# Mutating a nanobody against an iron-molybdenum cofactor biosynthesis protein

The target is a dinitrogenase iron-molybdenum cofactor biosynthesis protein from Bacteroidota, or possibly one domain of it.

Target sequence: MKIAITAENDSLQAMVDARFGRCTYFAVYDTETKQTTFHANPAKEASHGAGPAAVQFVARLGVSRLLAREFGAKIISLLQDLNIEKQQIQPDSIETVIKNLE

Starting nanobody, numbered sequentially along the chain: QVQLQESGGGLVQPGGSLRLSCAASGFTDSILAYRWYRQAPGEEREFVAFIAVYGDNINYADSVKGRFTISRDNGKNTLYLQMNSLKPEDTAVYFCVAFVNVFTDSWGQGTQVTVSS

Computed backbone of the complex, before any changes:
């Protein structure tokens, strides 16, 4: 399965981004290959609707779990519609979050 | 603009099997996920199964787990529902639904499944 985590930059040493829809990157951890890839969030620059656009982007990456600092009510509904499990997490580095998933 | 066409419904005896198909056409690259719903006369629509277009995310209603299997043709715009061990309670019109981007559903016309002796 693939798990997305909001990230402030494209490094394992990055902190989890406080923003969801306008986060800078998504770190995608694949539990089968144990590989992590980083994807610039195209929704960051949206004039409006950044949250829904970010959900669409994450869905197209084939993600089934999404870890972020917070989720808006509209975003929770969209994630449920796509059967993507949400998890609210505390500030931490991407590396530490991934180690806790192993 | 996505169009969906269901097929494969019919009359079957209890314990039998049917395979439903749903062919998607139009702007199919915009589809993020598919669902099957069903509706018996006088009842509300009921979720049956979900499949994501990207990744390995699949889900079933408890009432069909172990009996029904949702799948997609490799790289094609065809959705399937294999229905085994059918019961009279499975009698309904079955709808294919495409979740087109995060704002729009596209619905098929439905196909009738009747499970009766």
């Amino acid at each position: 399965m693939k798990i997305a985590i909001t990230a402030e930059n494209d490094s394992l040493q990055a902190m989890v981004d406080a923003r969801f829809g306008r986060c800078t990157y998504f770190a995608v951890y694949d539990t089968e290959t144990k590989q992590t890839t980083f994807h610039a969030n195209p929704a960051k620059e949206a004039s409006h609707g950044a949250g829904p656009a970010a959900v669409q982007f994450v869905a197209r990456l084939g993600v089934s779990r999404l870890l972020a600092r917070e989720f808006g009510a509209k975003i929770i509904s969209l994630l449920q519609d796509l059967n993507i499990e949400k998890q609210q997490i505390q500030p931490d580095s991407i590396e530490t979050v991934i180690k806790n998933l192993e | 603009q996505v169009q969906l066409q269901e097929s494969g419904g019919g009359l079957v005896q209890p314990g039998g099997s049917l395979r439903l198909s749903c062919a998607a056409s139009g702007f199919t690259d915009s589809i993020l996920a598919y669902r099957w719903y069903r509706q018996a006369p006088g009842e509300e629509r009921e979720f049956v199964a979900f499949i994501a277009v990207y990744g390995d995310n699949i889900n079933y209603a408890d009432s069909v787990k172990g009996r029904f299997t949702i799948s997609r043709d490799n790289g094609k715009n065809t959705l399937y529902l294999q229905m085994n061990s059918l019961k009279p309670e499975d009698t309904a019109v079955y709808f294919c639904v495409a979740f087109v981007n995060v704002f729009t559903d596209s619905w098929g016309q439905g196909t009738q499944v009747t499970v009766s002796s």

Nothing here is measured in a lab: every structure and every outcome is a computed prediction.

## Trial 1: F50W

The binder's F50, in CDR2, rests against the target's L82 and N83. Does F50W leave predicted binding unchanged?

No, predicted binding goes down. Tryptophan reaches the same residues, so the contacts alone do not explain the drop, though its larger ring may fit less comfortably. The starting design remains the running best.

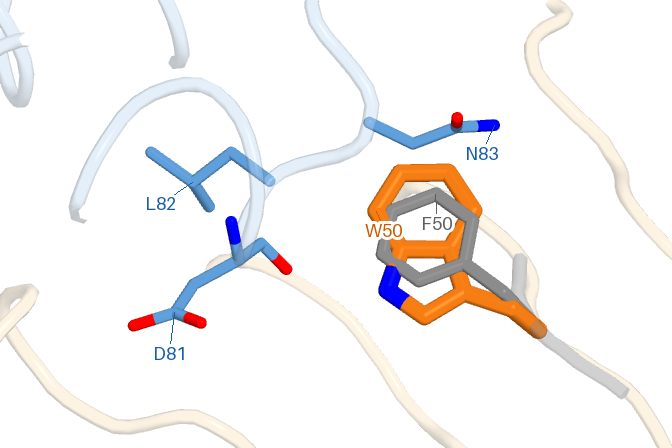
F50W beside the target's D81, L82 and N83, with the old side chain in gray, the new one in orange and target residues in blue. Dashes in these pictures mark polar contacts in a single prediction; the text follows the consensus of the predictions, so the two can differ.

## Trial 2: N57G

N57, in the binder's CDR2, lies against the target's loop residues S64 and N83, hydrogen-bonding to N83 and its backbone. Does N57G strengthen the binder's modelled hold?

No, modelled binding gets much weaker, and the mutation is dropped. Glycine makes no lasting contact with the target. Asparagine's amide can both donate and accept hydrogen bonds, and losing it probably removes an important anchor.

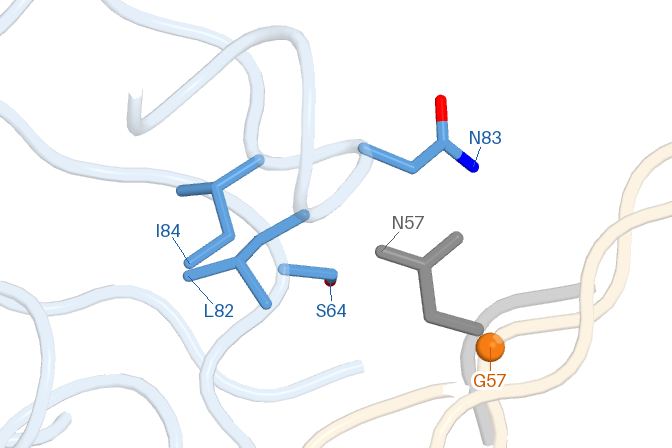
N57G with the target's S64, L82, N83 and I84.

## Trial 3: N57E

Is N57E, which exchanges the same N83-bonded amide for a longer, negatively charged side chain, expected to increase affinity?

No, a decrease is expected, so N57 stays. Glutamate only grazes the target's S64 and N83. The binder's R35 and N59 pick up hydrogen bonds to N83, but these apparently cannot replace the fit of asparagine.

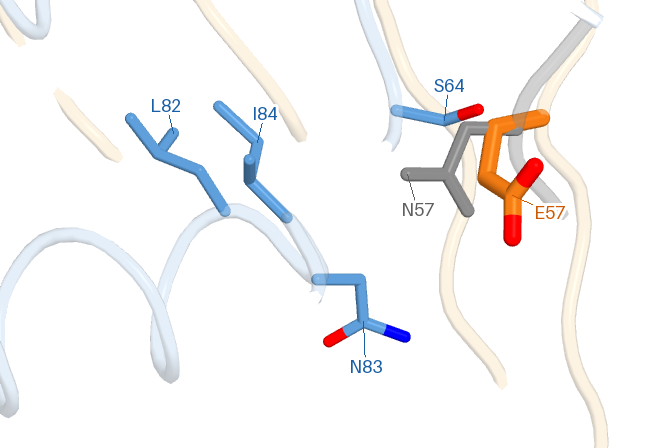
N57E near the target's S64, L82, N83 and I84.

## Trial 4: V102F

V102, in the binder's CDR3, nestles against the target's helical residues P52, V55, Q56 and L78. Could V102F cost the binder some of its predicted grip?

No, the predicted grip stays about as before. The position loses that packing but gains a backbone hydrogen bond to Q56, and the changes may roughly cancel. The mutation is not kept.

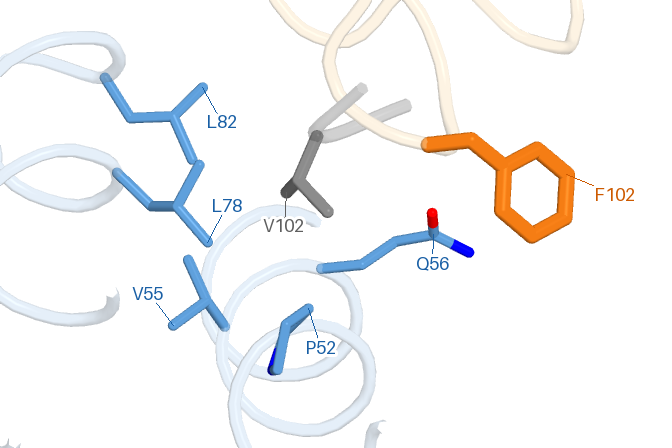
V102F among the target's P52, V55, Q56, L78 and L82.

## Trial 5: A52R

The binder's A52, in CDR2, has no consistent contact with the target. How does A52R change predicted affinity?

It probably raises it, and this design becomes the running best. Arginine hydrogen-bonds to the backbone of the target's A59, V63 and L82 and lies against L82 and I84. Its length likely spans a gap that alanine leaves open, bringing a tip rich in hydrogen-bond donors to backbone carbonyls.

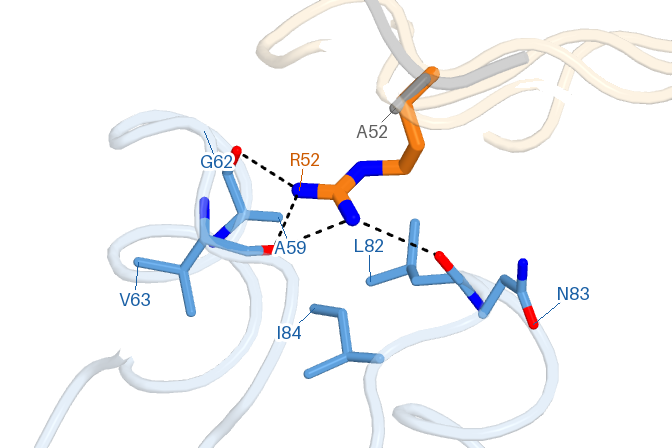
A52R with the target's A59, G62, V63, L82, N83 and I84.

## Trial 6: F99M

F99, in the binder's CDR3, sits against the target's D81 and L82. Does F99M leave computed binding where it is?

No, computed binding goes up, and F99M joins A52R in the running best. Methionine keeps the same partners. Nearby, the binder's V102 gains packing against the target's Q56 and L78 and a backbone hydrogen bond to Q56, while its F103 leaves L78. A flexible hydrophobic chain may let CDR3 settle better than a rigid ring does.

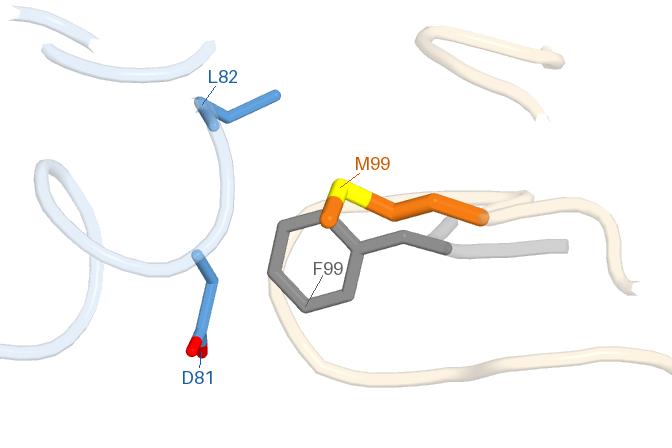
F99M against the target's D81 and L82.

## Trial 7: N101T

The binder's N101, in CDR3, only brushes the target's Q56. Is N101T predicted to strengthen the hold on the target?

No, predicted binding stays roughly where it was, and the mutation is left out. Threonine is just as marginal a partner for Q56, which may be why the swap matters little. The binder's F103 regains contact with the target's L78, without evident benefit.

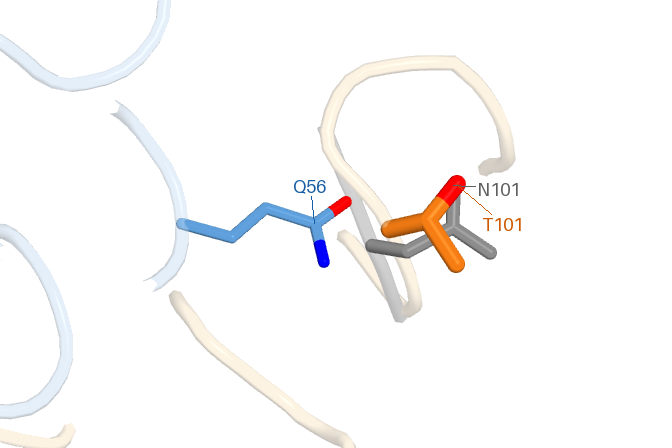
N101T near the target's Q56.

## Trial 8: G55T

G55, in the binder's CDR2, makes only glancing contact with the target's loop residue G62. Is G55T expected to increase affinity?

No, essentially no change is expected, so glycine stays. Threonine does settle against G62, but a target glycine offers little surface, and the added contact seems to be worth little.

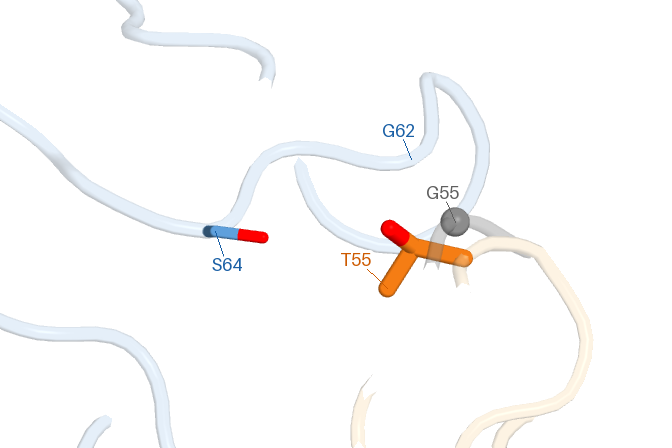
G55T beside the target's G62 and S64.

## Trial 9: L32P

The binder's L32, in CDR1, fits against the target's Q56, R60 and L82. Could L32P loosen the modelled grip?

Yes, the modelled grip loosens sharply, and L32 is retained. Proline reaches only L82. The binder's S30 gains a backbone hydrogen bond to the target's Q56, but V102 loses its own, and M99 comes away from the target's D81. Proline is short and constrains the backbone, so it probably both removes packing and disturbs neighboring loops.

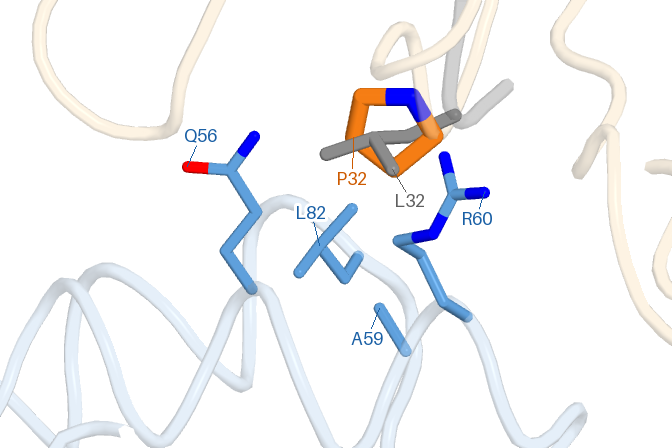
L32P with the target's Q56, A59, R60 and L82.

## Trial 10: N101D

How does N101D, which puts a negative charge where the binder's asparagine skims the target's Q56, change predicted affinity?

It probably leaves it about the same, and is not carried forward. Aspartate also just skims Q56. Together with the threonine result, this suggests a peripheral position that tolerates small polar side chains.

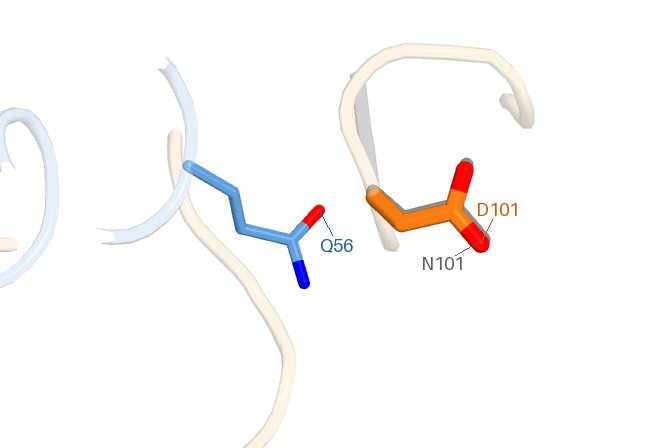
N101D near the target's Q56.

## Trial 11: Y54L

Y54, in the binder's CDR2, leans on the target's R60 and hydrogen-bonds to it. Does Y54L leave predicted binding unchanged?

No, predicted binding falls, so tyrosine stays. Leucine still touches R60, without the hydrogen bond. The binder's N57 also shifts, gaining packing and a hydrogen bond with the target's S64 while giving up a hydrogen bond to N83. That disturbance may contribute, though this trial cannot separate the effects.

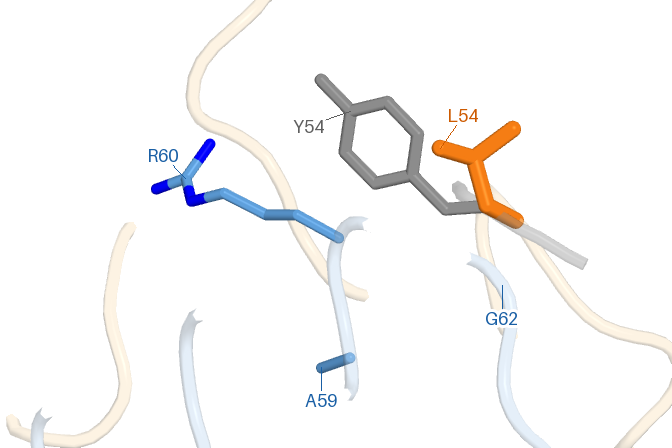
Y54L with the target's A59, R60 and G62.

## Trial 12: G55I

G55I places a bulky hydrophobic side chain where the binder's glycine hardly meets the target's G62. Does it strengthen the computed hold?

No, computed binding gets weaker, and the mutation is set aside. Isoleucine contacts G62, but the binder's N57 loses its hydrogen bond to the backbone of the target's N83. Isoleucine is larger than the tolerated threonine and may crowd this stretch of CDR2.

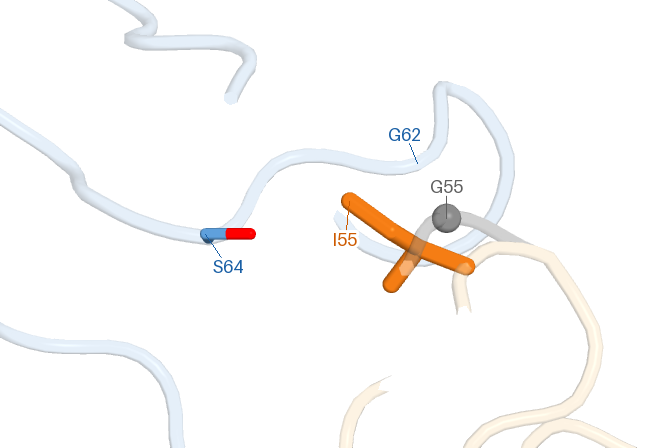
G55I beside the target's G62 and S64.

## Trial 13: Y54F

The binder's Y54 offers the target's R60 both a ring and a hydrogen bond. Is Y54F, which removes just the hydroxyl, expected to increase affinity?

No, little change is expected, and the running best stands. Phenylalanine stays against R60 with no hydrogen bond. That bond therefore looks dispensable, and its loss alone is unlikely to explain the leucine result.

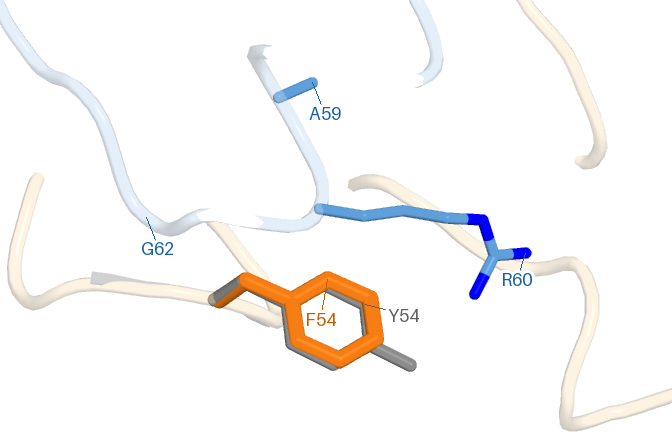
Y54F with the target's A59, R60 and G62.

## Trial 14: F103L

In the running best, F103 of CDR3 rests on the target's P52 and K74. Could F103L cost the binder some of its predicted grip?

No, the predicted grip is much as before, and the mutation is not adopted. Leucine has no stable target contact, and the binder's V102 loses its backbone hydrogen bond to Q56, while L32 gains contact with the target's A59. Either that gain compensates or the lost contacts contribute little.

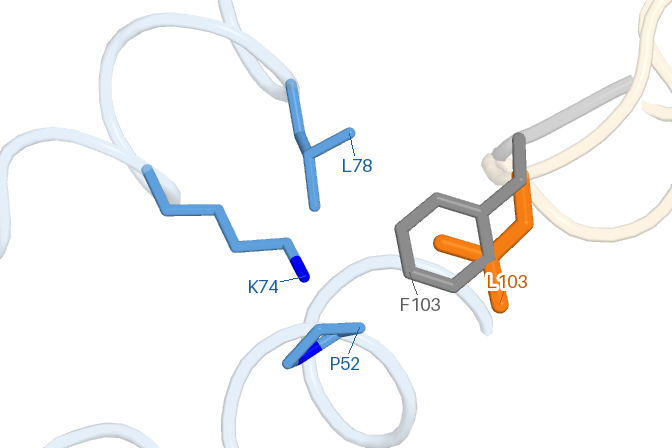
F103L near the target's P52, K74 and L78.

## Trial 15: F50W

The binder's F50 still lies against the target's L82 and N83, now in a design carrying R52 and M99. How does F50W change predicted affinity in this setting?

It probably lowers it greatly, so F50 stays. Tryptophan keeps the same partners, but the binder's R52 loses its packing and backbone hydrogen bond with L82, and R35 loses its bond to the backbone of the target's D81. The larger ring likely displaces these neighbors, which could explain why it costs more than in the starting design.

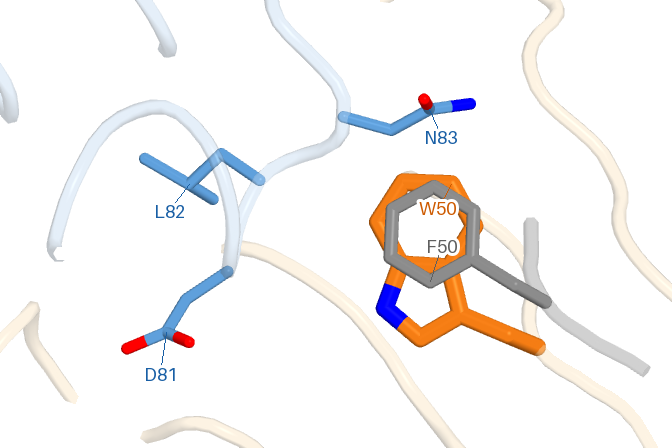
F50W with the target's D81, L82 and N83.

## Trial 16: G55V

Does G55V, which adds a small branched side chain where the binder only grazes the target's G62, leave modelled binding unchanged?

Yes, modelled binding is about the same, and glycine is kept. Valine contacts G62, while the binder's L32 leaves the target's Q56 and N57 loses its bond to the N83 backbone. Isoleucine breaks that bond too, so its extra bulk seems a better explanation of its poorer result.

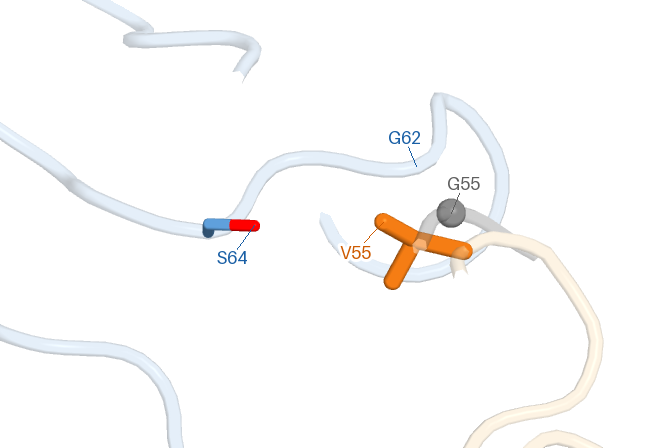
G55V beside the target's G62 and S64.

## Trial 17: R35L

R35, in the binder's CDR1, hydrogen-bonds to the backbone of the target's D81. Is R35L predicted to strengthen the hold on the target?

No, predicted binding weakens, and arginine stays. Leucine makes no persistent target contact, and the binder's N101 moves against the target's Q56 as L32 leaves it. A shorter, nonpolar side chain cannot donate the hydrogen bond to D81, which is the likely cost.

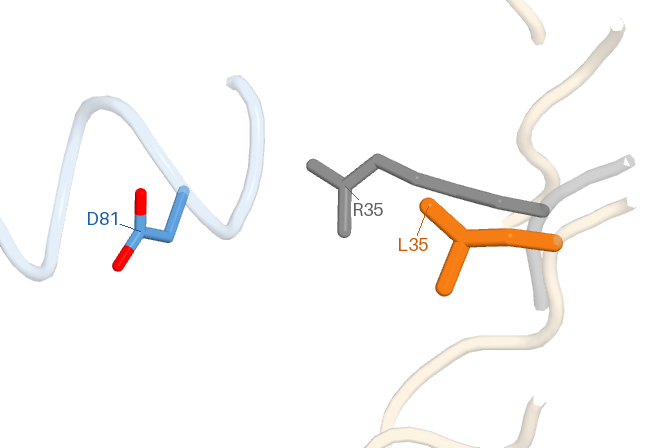
R35L near the target's D81.

## Trial 18: Y54V

Is Y54V, which trades the binder's ring and hydrogen bond at the target's R60 for a compact side chain, expected to increase affinity?

No, affinity is expected to stay about level, and the mutation is not kept. Valine touches both R60 and G62, and the binder's R52 gains packing against the target's A59. A ring thus seems unnecessary. Of the replacements here, only leucine disrupts N57's bonding to the target's N83, which may explain its drop.

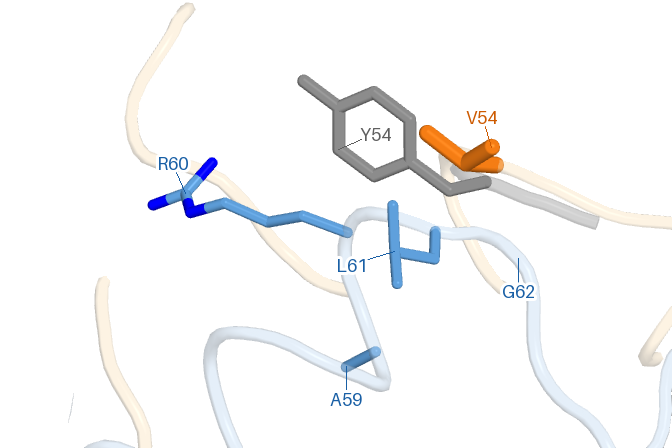
Y54V with the target's A59, R60, L61 and G62.

## Trial 19: F50T

F50T puts a small polar residue in place of the binder's ring against the target's L82 and N83. Could it loosen the computed grip?

Yes, the computed grip loosens greatly, and the mutation is discarded. Threonine keeps no regular contact with the target. The binder's R52 loses its bond to the L82 backbone, and N57 trades a bond to N83 for one to the target's S64. With tryptophan apparently too large and threonine too small, phenylalanine seems sized to support these neighbors.

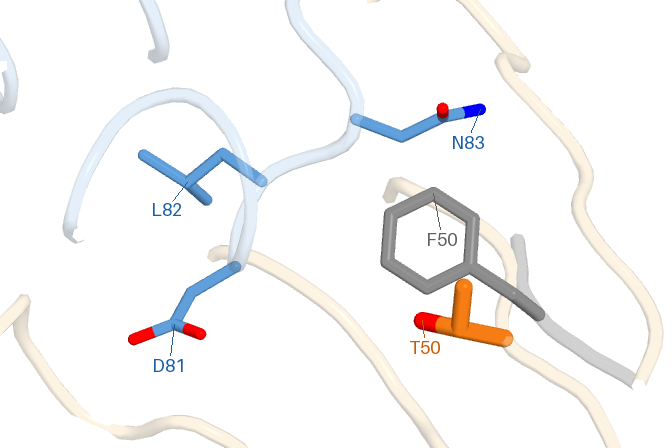
F50T with the target's D81, L82 and N83.

## The final design

The best design overall carries A52R and F99M. It is predicted to bind far better than the starting nanobody, and its interface is modelled with confidence.

Final sequence: QVQLQESGGGLVQPGGSLRLSCAASGFTDSILAYRWYRQAPGEEREFVAFIRVYGDNINYADSVKGRFTISRDNGKNTLYLQMNSLKPEDTAVYFCVAMVNVFTDSWGQGTQVTVSS

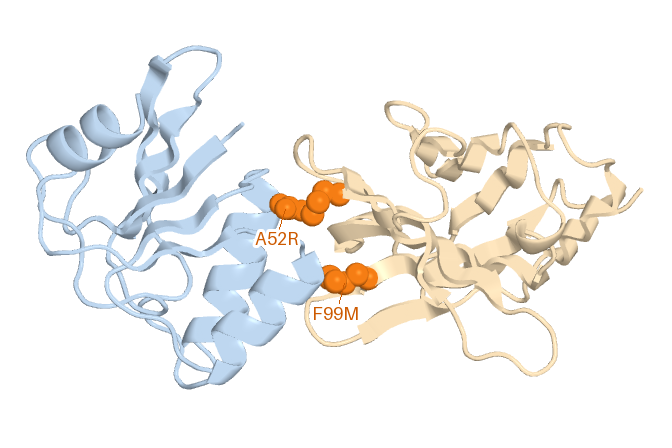
The whole final complex, with the target in pale blue, the binder in pale orange and the side chains of A52R and F99M as orange spheres.

## What this target wants from a binder

The predictions favor close packing around the target's L82, supported by hydrogen bonds to nearby backbone. On the binder, that means leucine at 32, phenylalanine at 50 and flexible methionine at 99. Arginine at 52 reaches the backbone of the target's A59, V63 and L82, arginine at 35 reaches that of D81, and asparagine at 57 secures N83.

Other binder positions look more forgiving. Position 54 accepts tyrosine, phenylalanine or valine, 55 accepts glycine, threonine or valine, and 101 accepts small polar residues. F102 and L103 are each tolerated, without predicted gain.

The predictions argue against proline at binder position 32, leucine at 35 or 54, tryptophan or threonine at 50, isoleucine at 55, and glycine or glutamate at 57. Above all, they favor side chains that fit without disturbing their neighbors' hydrogen bonds to the target's D81, L82 and N83.